Side-chain substitutions in a minibinder against UPF0102 protein DXC23_02185

The target is the UPF0102 protein DXC23_02185 from Eubacteriales: MKLFTTKQTGDIGEKYTERYLRKNGYKILERNYRRKCGEIDIIAQKGEYIIFTEVKTRAENFWARPYEAVDRRKIARIMKTAAMYIAEKHLDAYFRFDVSEVFTDTQSGKVVDINYIENAFEGDSYESI

The starting binder is a helical miniprotein of 72 residues: SYPRAIVTILRQLQAADPEELARLETRRDVYEWIIRETDKGDEEEIEAARIFLSLFRDEGDFRELLAAIKRR

Here is the predicted structure of the unmutated complex.
């Protein structure tokens, strides 16, 4: 049995997500956009929307679990980094924050499914601080 | 929420008069400016300001953001 490293698993998930996005009419603008305050895995565009996508790669046995696995500190870093991108590019667009859950078979490392969640932070990110 | 607060506050800052924006240097400057620009009684916008500034508690992060906004 061959176990994939966290980096190898993350790279596969991002690659699969990019392919999914392109197939669904998105244009990829940035990969691994990094600033001191944080990072965003994928930045894409579709129509009037600029989309900030966090990619989460999970073993297939997590299919029934809620997306709440993105913790509040990670969400804050994503938000800060998105704000930097918007400011640096002087964007006037609609913005959307998505999560791409990529499920892999732990033995083969192959992607077996993707659960792409639009507006992933709207419901859960509304909790008061 | 962070998404709504970010959009609201960034749009206000990006639309600000450049001379007025140039005088904003601290988190307090920005908060007070938002209060002045907001219609009296608009509690959603004031709450957005609080959420936005709580996200940028780190002075370095805030300074970088403000500099990026000012570089129009």
């Amino acid at each position: 049995m061959k176990l994939f490293t966290t980096k190898q698993t993350g790279d596969i998930g991002e690659k699969y997500t990019e392919r999914y996005l392109r197939k669904n009419g998105y244009k990829i603008l940035e990969r691994n956009y990094r600033r001191k305050c944080g990072e965003i895995d994928i930045i894409a565009q579709k129509g009037e929307y600029i989309i900030f996508t966090e990619v989460k790669t999970r073993a297939e046995n997590f299919w029934a679990r809620p997306y709440e696995a993105v913790d509040r500190r990670k969400i804050a870093r994503i938000m800060k980094t998105a704000a930097m991108y918007i400011a640096e590019k002087h964007l006037d667009a609609y913005f959307r924050f998505d999560v791409s859950e990529v499920f892999t078979d732990t033995q083969s490392g192959k992607v077996v499914d993707i659960n792409y969640i639009e507006n992933a932070f709207e419901g859960d990110s509304y909790e008061s601080i | 929420s962070y998404p709504r607060a970010i959009v609201t506050i960034l749009r206000q800052l990006q639309a600000a008069d450049p001379e007025e924006l140039a005088r904003l240097e601290t988190r307090r400057d920005v908060y007070e400016w938002i209060i002045r620009e907001t219609d009296k009684g608009d509690e959603e916008e004031i709450e957005a300001a609080r959420i936005f500034l709580s996200l940028f508690r780190d002075e370095g992060d805030f300074r970088e953001l403000l500099a990026a906004i000012k570089r129009r």

The site centers on a target helix bearing Ala76, Met79, Lys80, Ala83, Met84, Ile86 and Ala87, with Phe95 and Phe97 on a nearby strand. The binder covers this mostly nonpolar surface with helices 1, 4 and 5 and a loop. All structures and changes in binding described here are computed, not measured. Each variant is made from the best design so far, the incumbent, and compared with it.

The first variant combines L10N and I69Q. The binder's Leu10, in helix 1, rests on the target's Ala83 and Ile86, while Ile69, in helix 5, grazes target Ala87 and His90. The predicted verdict is a greatly impaired binder. Neither amide keeps a steady contact, and the binder docks differently, probably because a polar group suits Leu10's hydrophobic patch poorly.

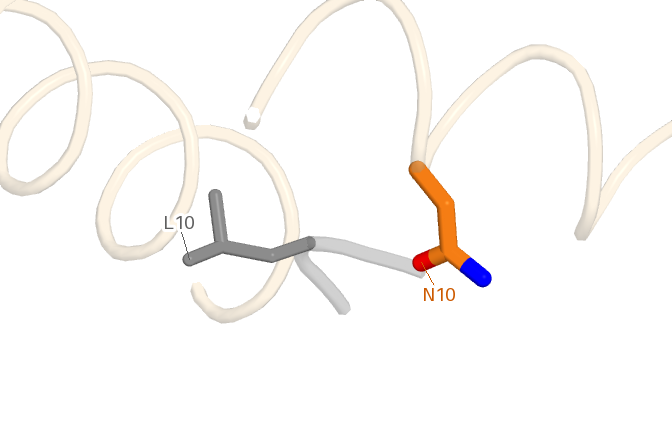
L10N is shown with the old binder laid onto the new pose, the old side chain gray and the new one orange; target residues, blue elsewhere, are too distant to draw. The close-ups each come from a single predicted structure, whose polar contacts are dashed; the text follows the consensus of the predictions, so the two can differ.

D61Y and E64D alter helix 5, where Asp61 touches target Cys37 and forms a salt bridge with target Lys80, and Glu64 lies against target Met84. Predicted binding is on par with the incumbent, which stays. Tyr61 meets target Lys36 and Cys37, while Asp64 makes only glancing contacts. The ring's packing may offset the lost salt bridge.

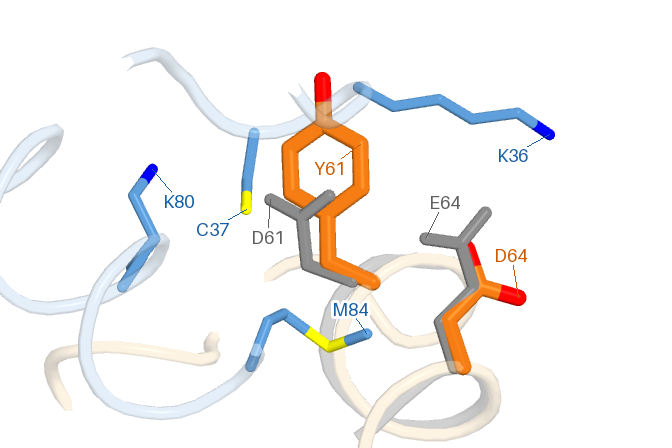
D61Y and E64D are shown with target Lys36, Cys37, Lys80 and Met84.

Q14M and I69V change two lightly engaged positions. Gln14, in helix 1, brushes target Ile86, Ala87, His90 and Leu91, and Ile69 skims the same area. The pair leaves the modelled hold on the target tighter, and this variant becomes the incumbent. Met14 settles against target Ile86 and His90, and Val69 makes a backbone hydrogen bond to that histidine. Methionine plausibly extends the nonpolar contact, though either substitution could be responsible.

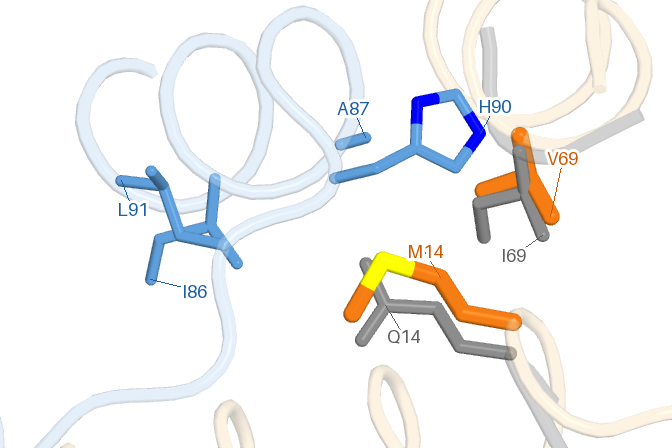
Q14M and I69V are shown with target Ile86, Ala87, His90 and Leu91.

P3R, L65K and A68V come together. Pro3, in helix 1, sits on target Met79 and Phe97; in helix 5, Leu65 covers target Ala83 and Met84, and Ala68 meets target Ala87 and Glu88. In silico, the combination should lower affinity sharply. No reliable binding pose emerges, perhaps because two long, charged side chains now face nonpolar surface.

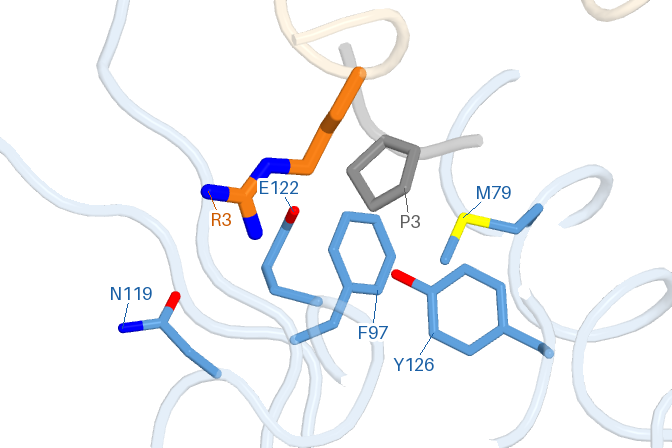
P3R is laid onto the earlier pose, near target Met79, Phe97, Glu122 and Tyr126.

F56M, E64D and L65V replace the loop residue Phe56, which lies on target Lys80 and Ala83, and two binder residues touching target Met84. The predicted verdict is an equivalent binder, so the incumbent stays. Met56 and Val65 remain on target Lys80 and Met84, respectively, but both lose target Ala83. Asp64 gains a salt bridge to target Lys36, which may compensate for the thinner packing.

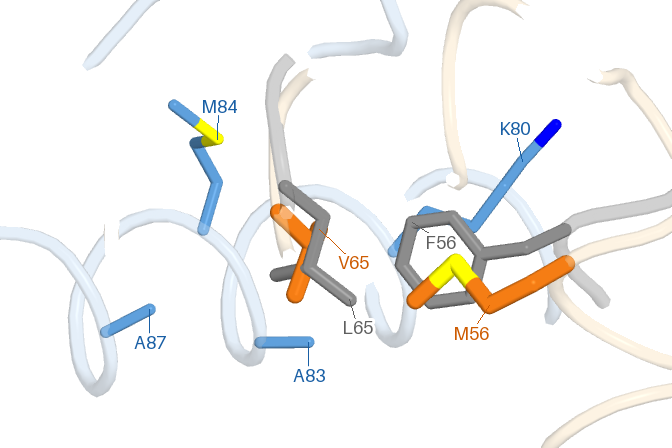
L65V and F56M are shown with target Lys80, Ala83, Met84 and Ala87.

P3A, L55K and F56I revisit Pro3 and Phe56 and add Leu55, which reaches from helix 4 to target Ala76, Met79 and Lys80. Binding is expected to be much looser than the incumbent's. Ala3 keeps proline's partners and Ile56 keeps target Lys80, but Lys55 only grazes that lysine, and binder Asp61 and Glu64 lose packing. The likeliest cause is trading a broad hydrophobic contact for a positive charge beside another.

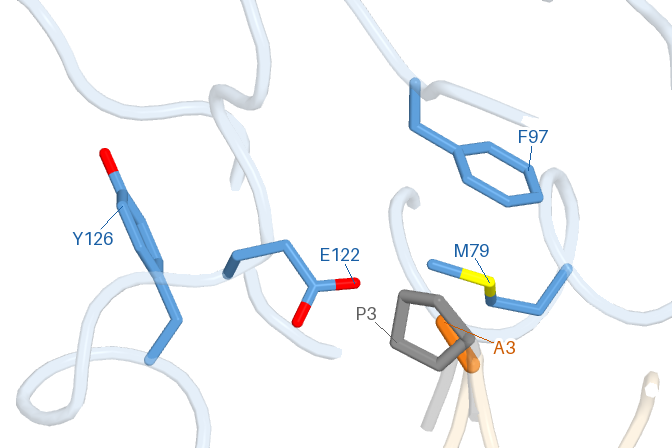
P3A is shown with target Met79, Phe97, Glu122 and Tyr126.

Y2F, I6Y and R72S span both ends of the binder. In the incumbent, Tyr2 contacts target Ile75, Met79, Tyr126 and Ile129, Ile6 meets target Ala83, and Arg72 leans on target His90. The modelled hold becomes far looser. Phe2 retains only target Met79, Tyr6 hydrogen-bonds to the target backbone at Met79 and Ala83, and Ser72 hydrogen-bonds to target His90. Binder Phe56 loses target Ala83, suggesting that the bulky Tyr6 crowds the center.

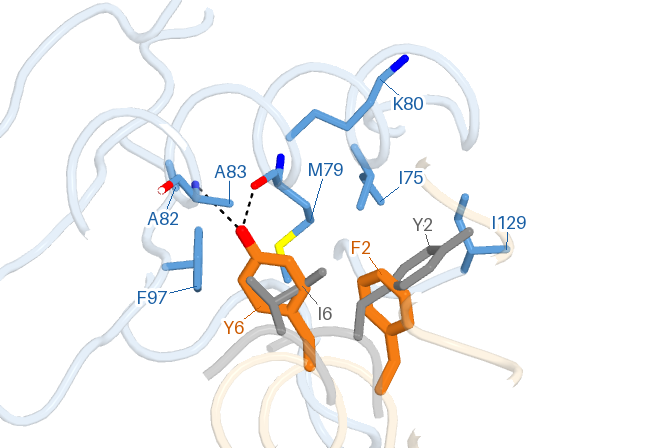
I6Y and Y2F are shown with target residues including Ile75, Met79, Ala83 and Ile129.

Y2W, R11V and L65S change the packing residues Tyr2 and Leu65 along with Arg11, which pairs with target Asp92 and hydrogen-bonds to the backbone of target Ala93. In silico, affinity should fall steeply. The complex cannot be placed with confidence. Serine probably covers the target helix poorly, and valine cannot reproduce arginine's polar bonds, but their effects are not separable from tryptophan's.

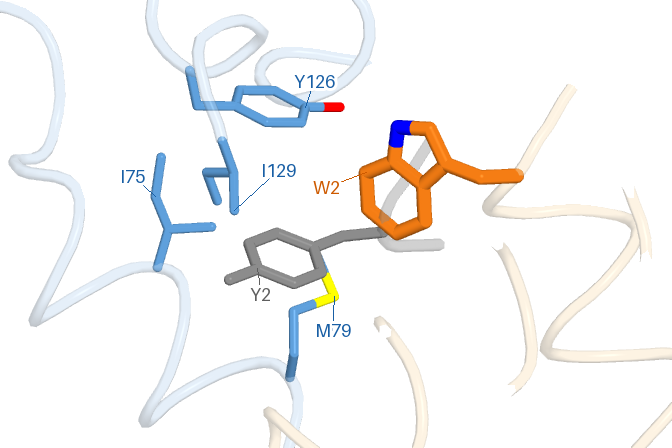
Y2W is laid onto the earlier pose, near target Ile75, Met79, Tyr126 and Ile129.

E64F and L65D replace neighbors that both touch target Met84. The prediction is a severely impaired binder, with no dependable pose. Burying aspartate against nonpolar residues is costly, and an adjacent phenylalanine apparently cannot make up for it.

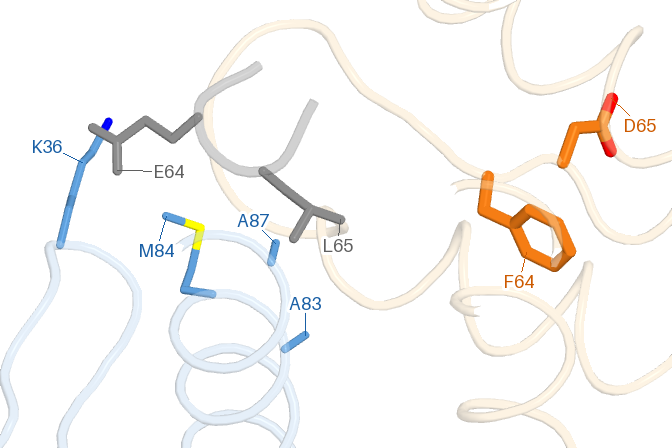
L65D and E64F are laid onto the earlier pose, near target Lys36, Ala83, Met84 and Ala87.

I6L, L65P and R72Y alter two contacts with target Ala83 and one with target His90. This variant is predicted to bind far more loosely than the incumbent, and its placement is uncertain. Proline is the natural suspect, since it lacks the backbone hydrogen-bond donor that helix 5 needs.

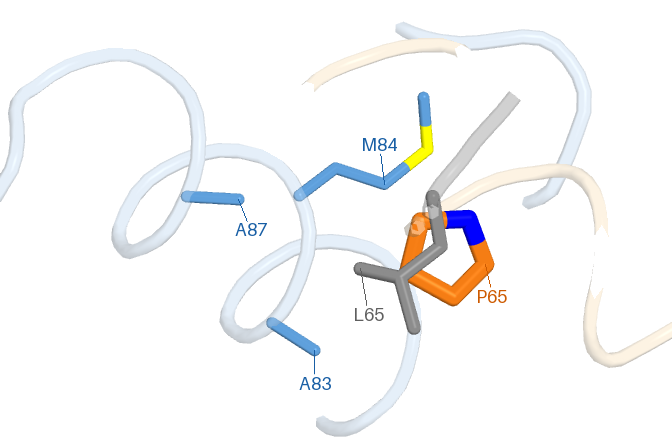
L65P is shown with target Ala83, Met84 and Ala87.

L65Y and R72W put aromatic rings where Leu65 meets target Ala83 and Met84 and where Arg72 meets target His90. They leave the computed hold much weaker, again without a trustworthy pose. Tyrosine may be too large to fit against the target helix, although the tryptophan could contribute.

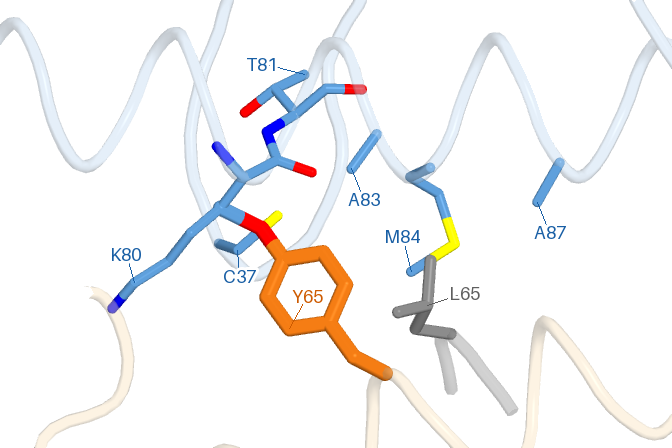
L65Y is shown with target residues including Lys80, Ala83, Met84 and Ala87.

L10Y, R11K and D58E affect Leu10 on target Ala83 and Ile86, Arg11 on target Asp92 and Ala93, and a loop aspartate with no lasting contact. In silico, they should lower affinity greatly. Tyr10 exchanges target Ala83 for Ala87 and hydrogen-bonds to the target backbone at Ile86 and Leu91, while Lys11 and Glu58 find no steady partner. The new bonds seem not to repay the loss of leucine's fit and arginine's reach.

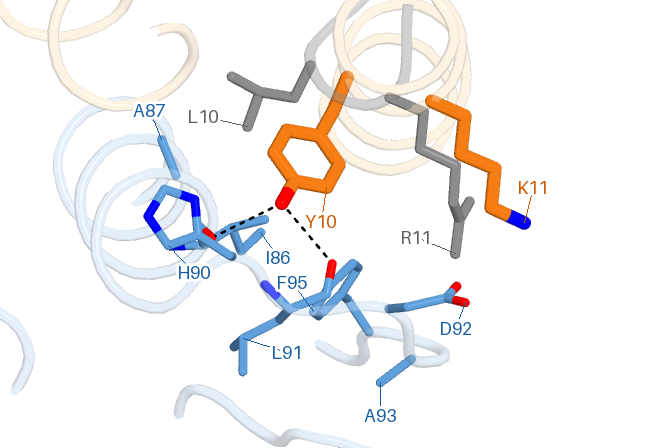
L10Y and R11K are shown with target residues including Ile86, Leu91, Asp92 and Ala93.

M14R and R72Y replace two residues resting on target His90, with Met14 also covering target Ile86. The predicted verdict is an impaired binder. Both new residues keep the histidine contact, but Arg14 hydrogen-bonds to the backbone of target Ile86 instead of packing against it. Binder Leu10 loses target Ala83 and Arg11 loses target Ala93, so helix 1 may sit less well.

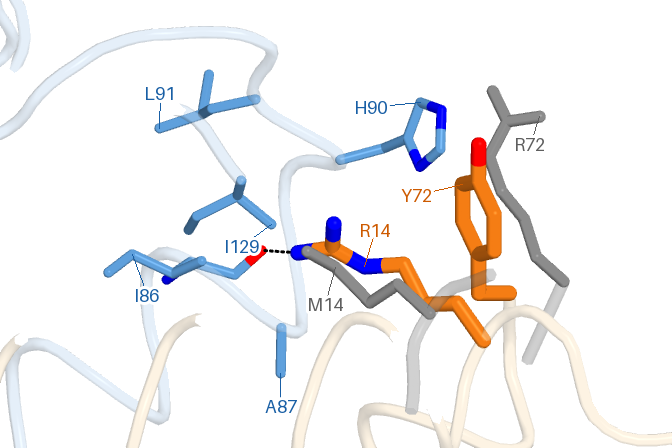
M14R and R72Y are shown with target Ile86, Ala87, His90, Leu91 and Ile129.

Y2L, E47R and E64D involve Tyr2 in the patch around target Met79, Glu47 in helix 4 with no steady contact, and Glu64 on target Met84. Predicted binding is tighter, and this variant becomes the incumbent. Leu2 keeps target Met79 and Ile129, Arg47 stays unengaged, and Asp64 adds a salt bridge to target Lys36. Meanwhile binder Ile6 loses target Ala83 and Arg11 loses target Asp92. Since E64D also appears in two neutral variants, the contacts do not single out a cause.

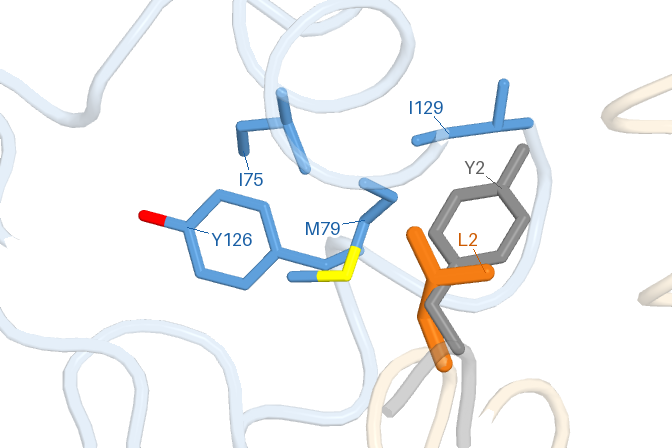
Y2L is shown with target Ile75, Met79, Tyr126 and Ile129.

L10Q and V69H replace Leu10, still on target Ala83 and Ile86, and Val69, which now only skims target Ala87 and His90. The modelled hold is far looser. Neither new residue engages steadily and the pose changes, as with L10N and I69Q. This again suggests that position 10 needs a nonpolar side chain, though position 69 changes both times.

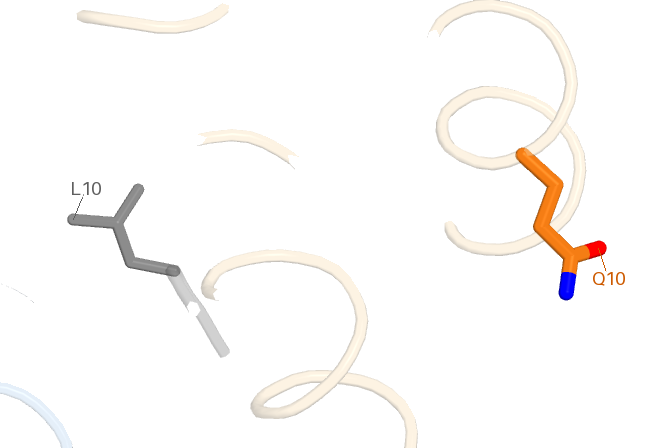
L10Q is shown with the old binder laid onto the new pose and no target residue near enough to draw.

I51L and D64N change Ile51, which grazes target Glu127 from helix 4, and Asp64, the partner of target Lys36 and Met84. In silico, affinity should stay about the same, and the incumbent is kept. Leu51 has no lasting contact, and Asn64 keeps its packing but loses the salt bridge, implying that this charge pair adds little.

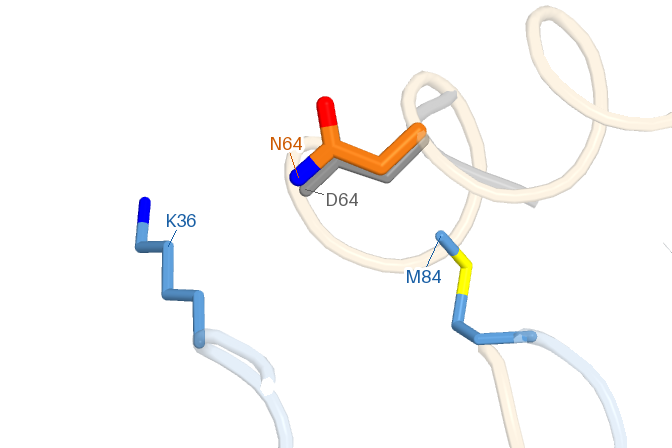
D64N is shown with target Lys36 and Met84.

F56W and L65D replace two residues that together cover target Lys80, Ala83 and Met84. The computed verdict is a heavily impaired binder, with no convincing pose. Tryptophan's part is unknown, but the result fits the earlier inference against a charge at position 65.

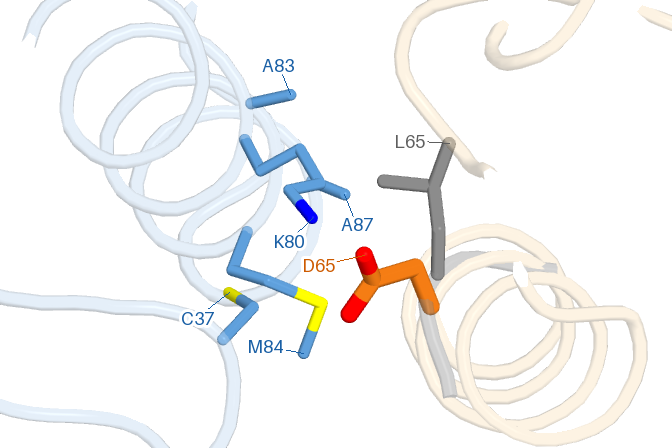
L65D is laid onto the earlier pose, near target Cys37, Lys80, Ala83, Met84 and Ala87.

S1A and S54K replace Ser1, hydrogen-bonded to target Glu122 and Glu127, and Ser54 in helix 4, hydrogen-bonded to the backbone of target Ile129. Binding is expected to be on par with the incumbent, which remains. Ala1 only brushes the glutamates, while Lys54 keeps the backbone bond and adds packing on the same isoleucine. The loss and gain may cancel.

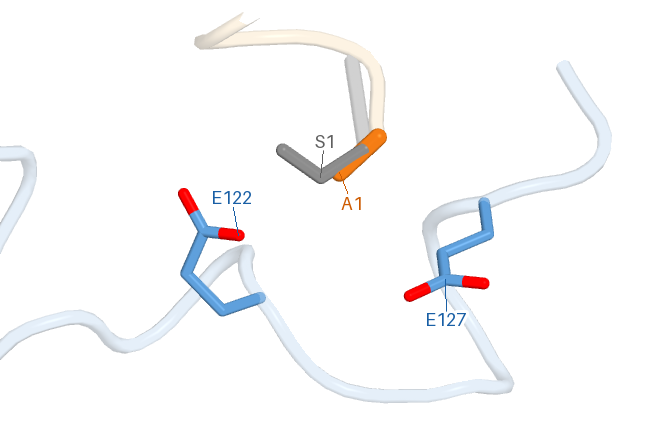
S1A is shown with target Glu122 and Glu127.

M14W and R72T change Met14, now on target Ile86 alone, and Arg72, on target His90. They leave the predicted hold looser. Trp14 contacts both target residues and hydrogen-bonds to the histidine, which Thr72 scarcely reaches. Binder Ile6 regains target Ala83 and Arg11 regains target Asp92, but the Leu10 and Arg11 contacts lost in the M14R variant disappear again. A large residue at position 14 may shift helix 1.

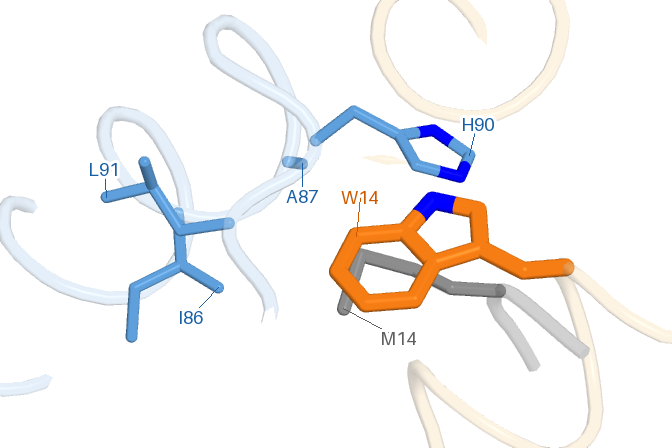
M14W is shown with target Ile86, Ala87, His90 and Leu91.

The best design carries Y2L, Q14M, E47R, E64D and I69V. It has a confidently modelled interface and is predicted to bind far better than the starting binder.

Its sequence is: SLPRAIVTILRQLMAADPEELARLETRRDVYEWIIRETDKGDEEEIRAARIFLSLFRDEGDFRDLLAAVKRR

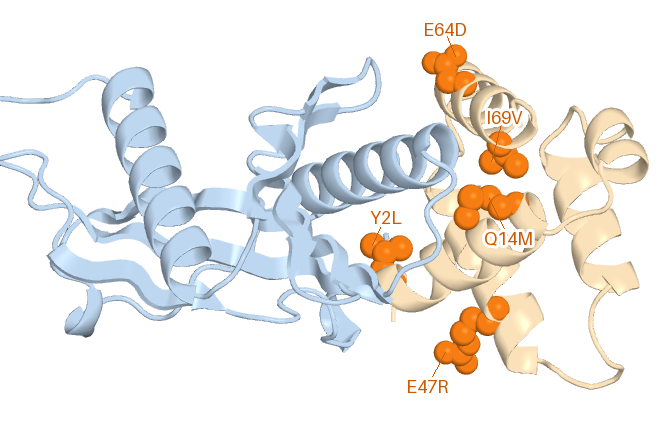
The whole final complex is shown with the target pale blue, the binder pale orange and the side chains that differ from the start as orange spheres.

Against this target, the predictions favor moderately sized hydrophobic side chains along the target helix from Ala76 to Ala87. Binder Leu10, Leu55 and Leu65 appear to carry the interface, supported by Pro3, Phe56 and Ala68, with Leu2 and Met14 at either end of the helix 1 contact. Valine seems tolerable at position 65, as does methionine at 56. Among the binder's polar residues, Arg11 looks worth keeping for its bond to the target backbone, while positions 1, 54, 61 and 64 allow some variety.

The predictions disfavor amides at binder position 10, lysine at 55, and charged, polar, aromatic or helix-breaking residues at 65. They also disfavor bulky replacements at 6, 10 and 14, even when these add hydrogen bonds. Because every variant combines substitutions, each of these preferences remains an inference.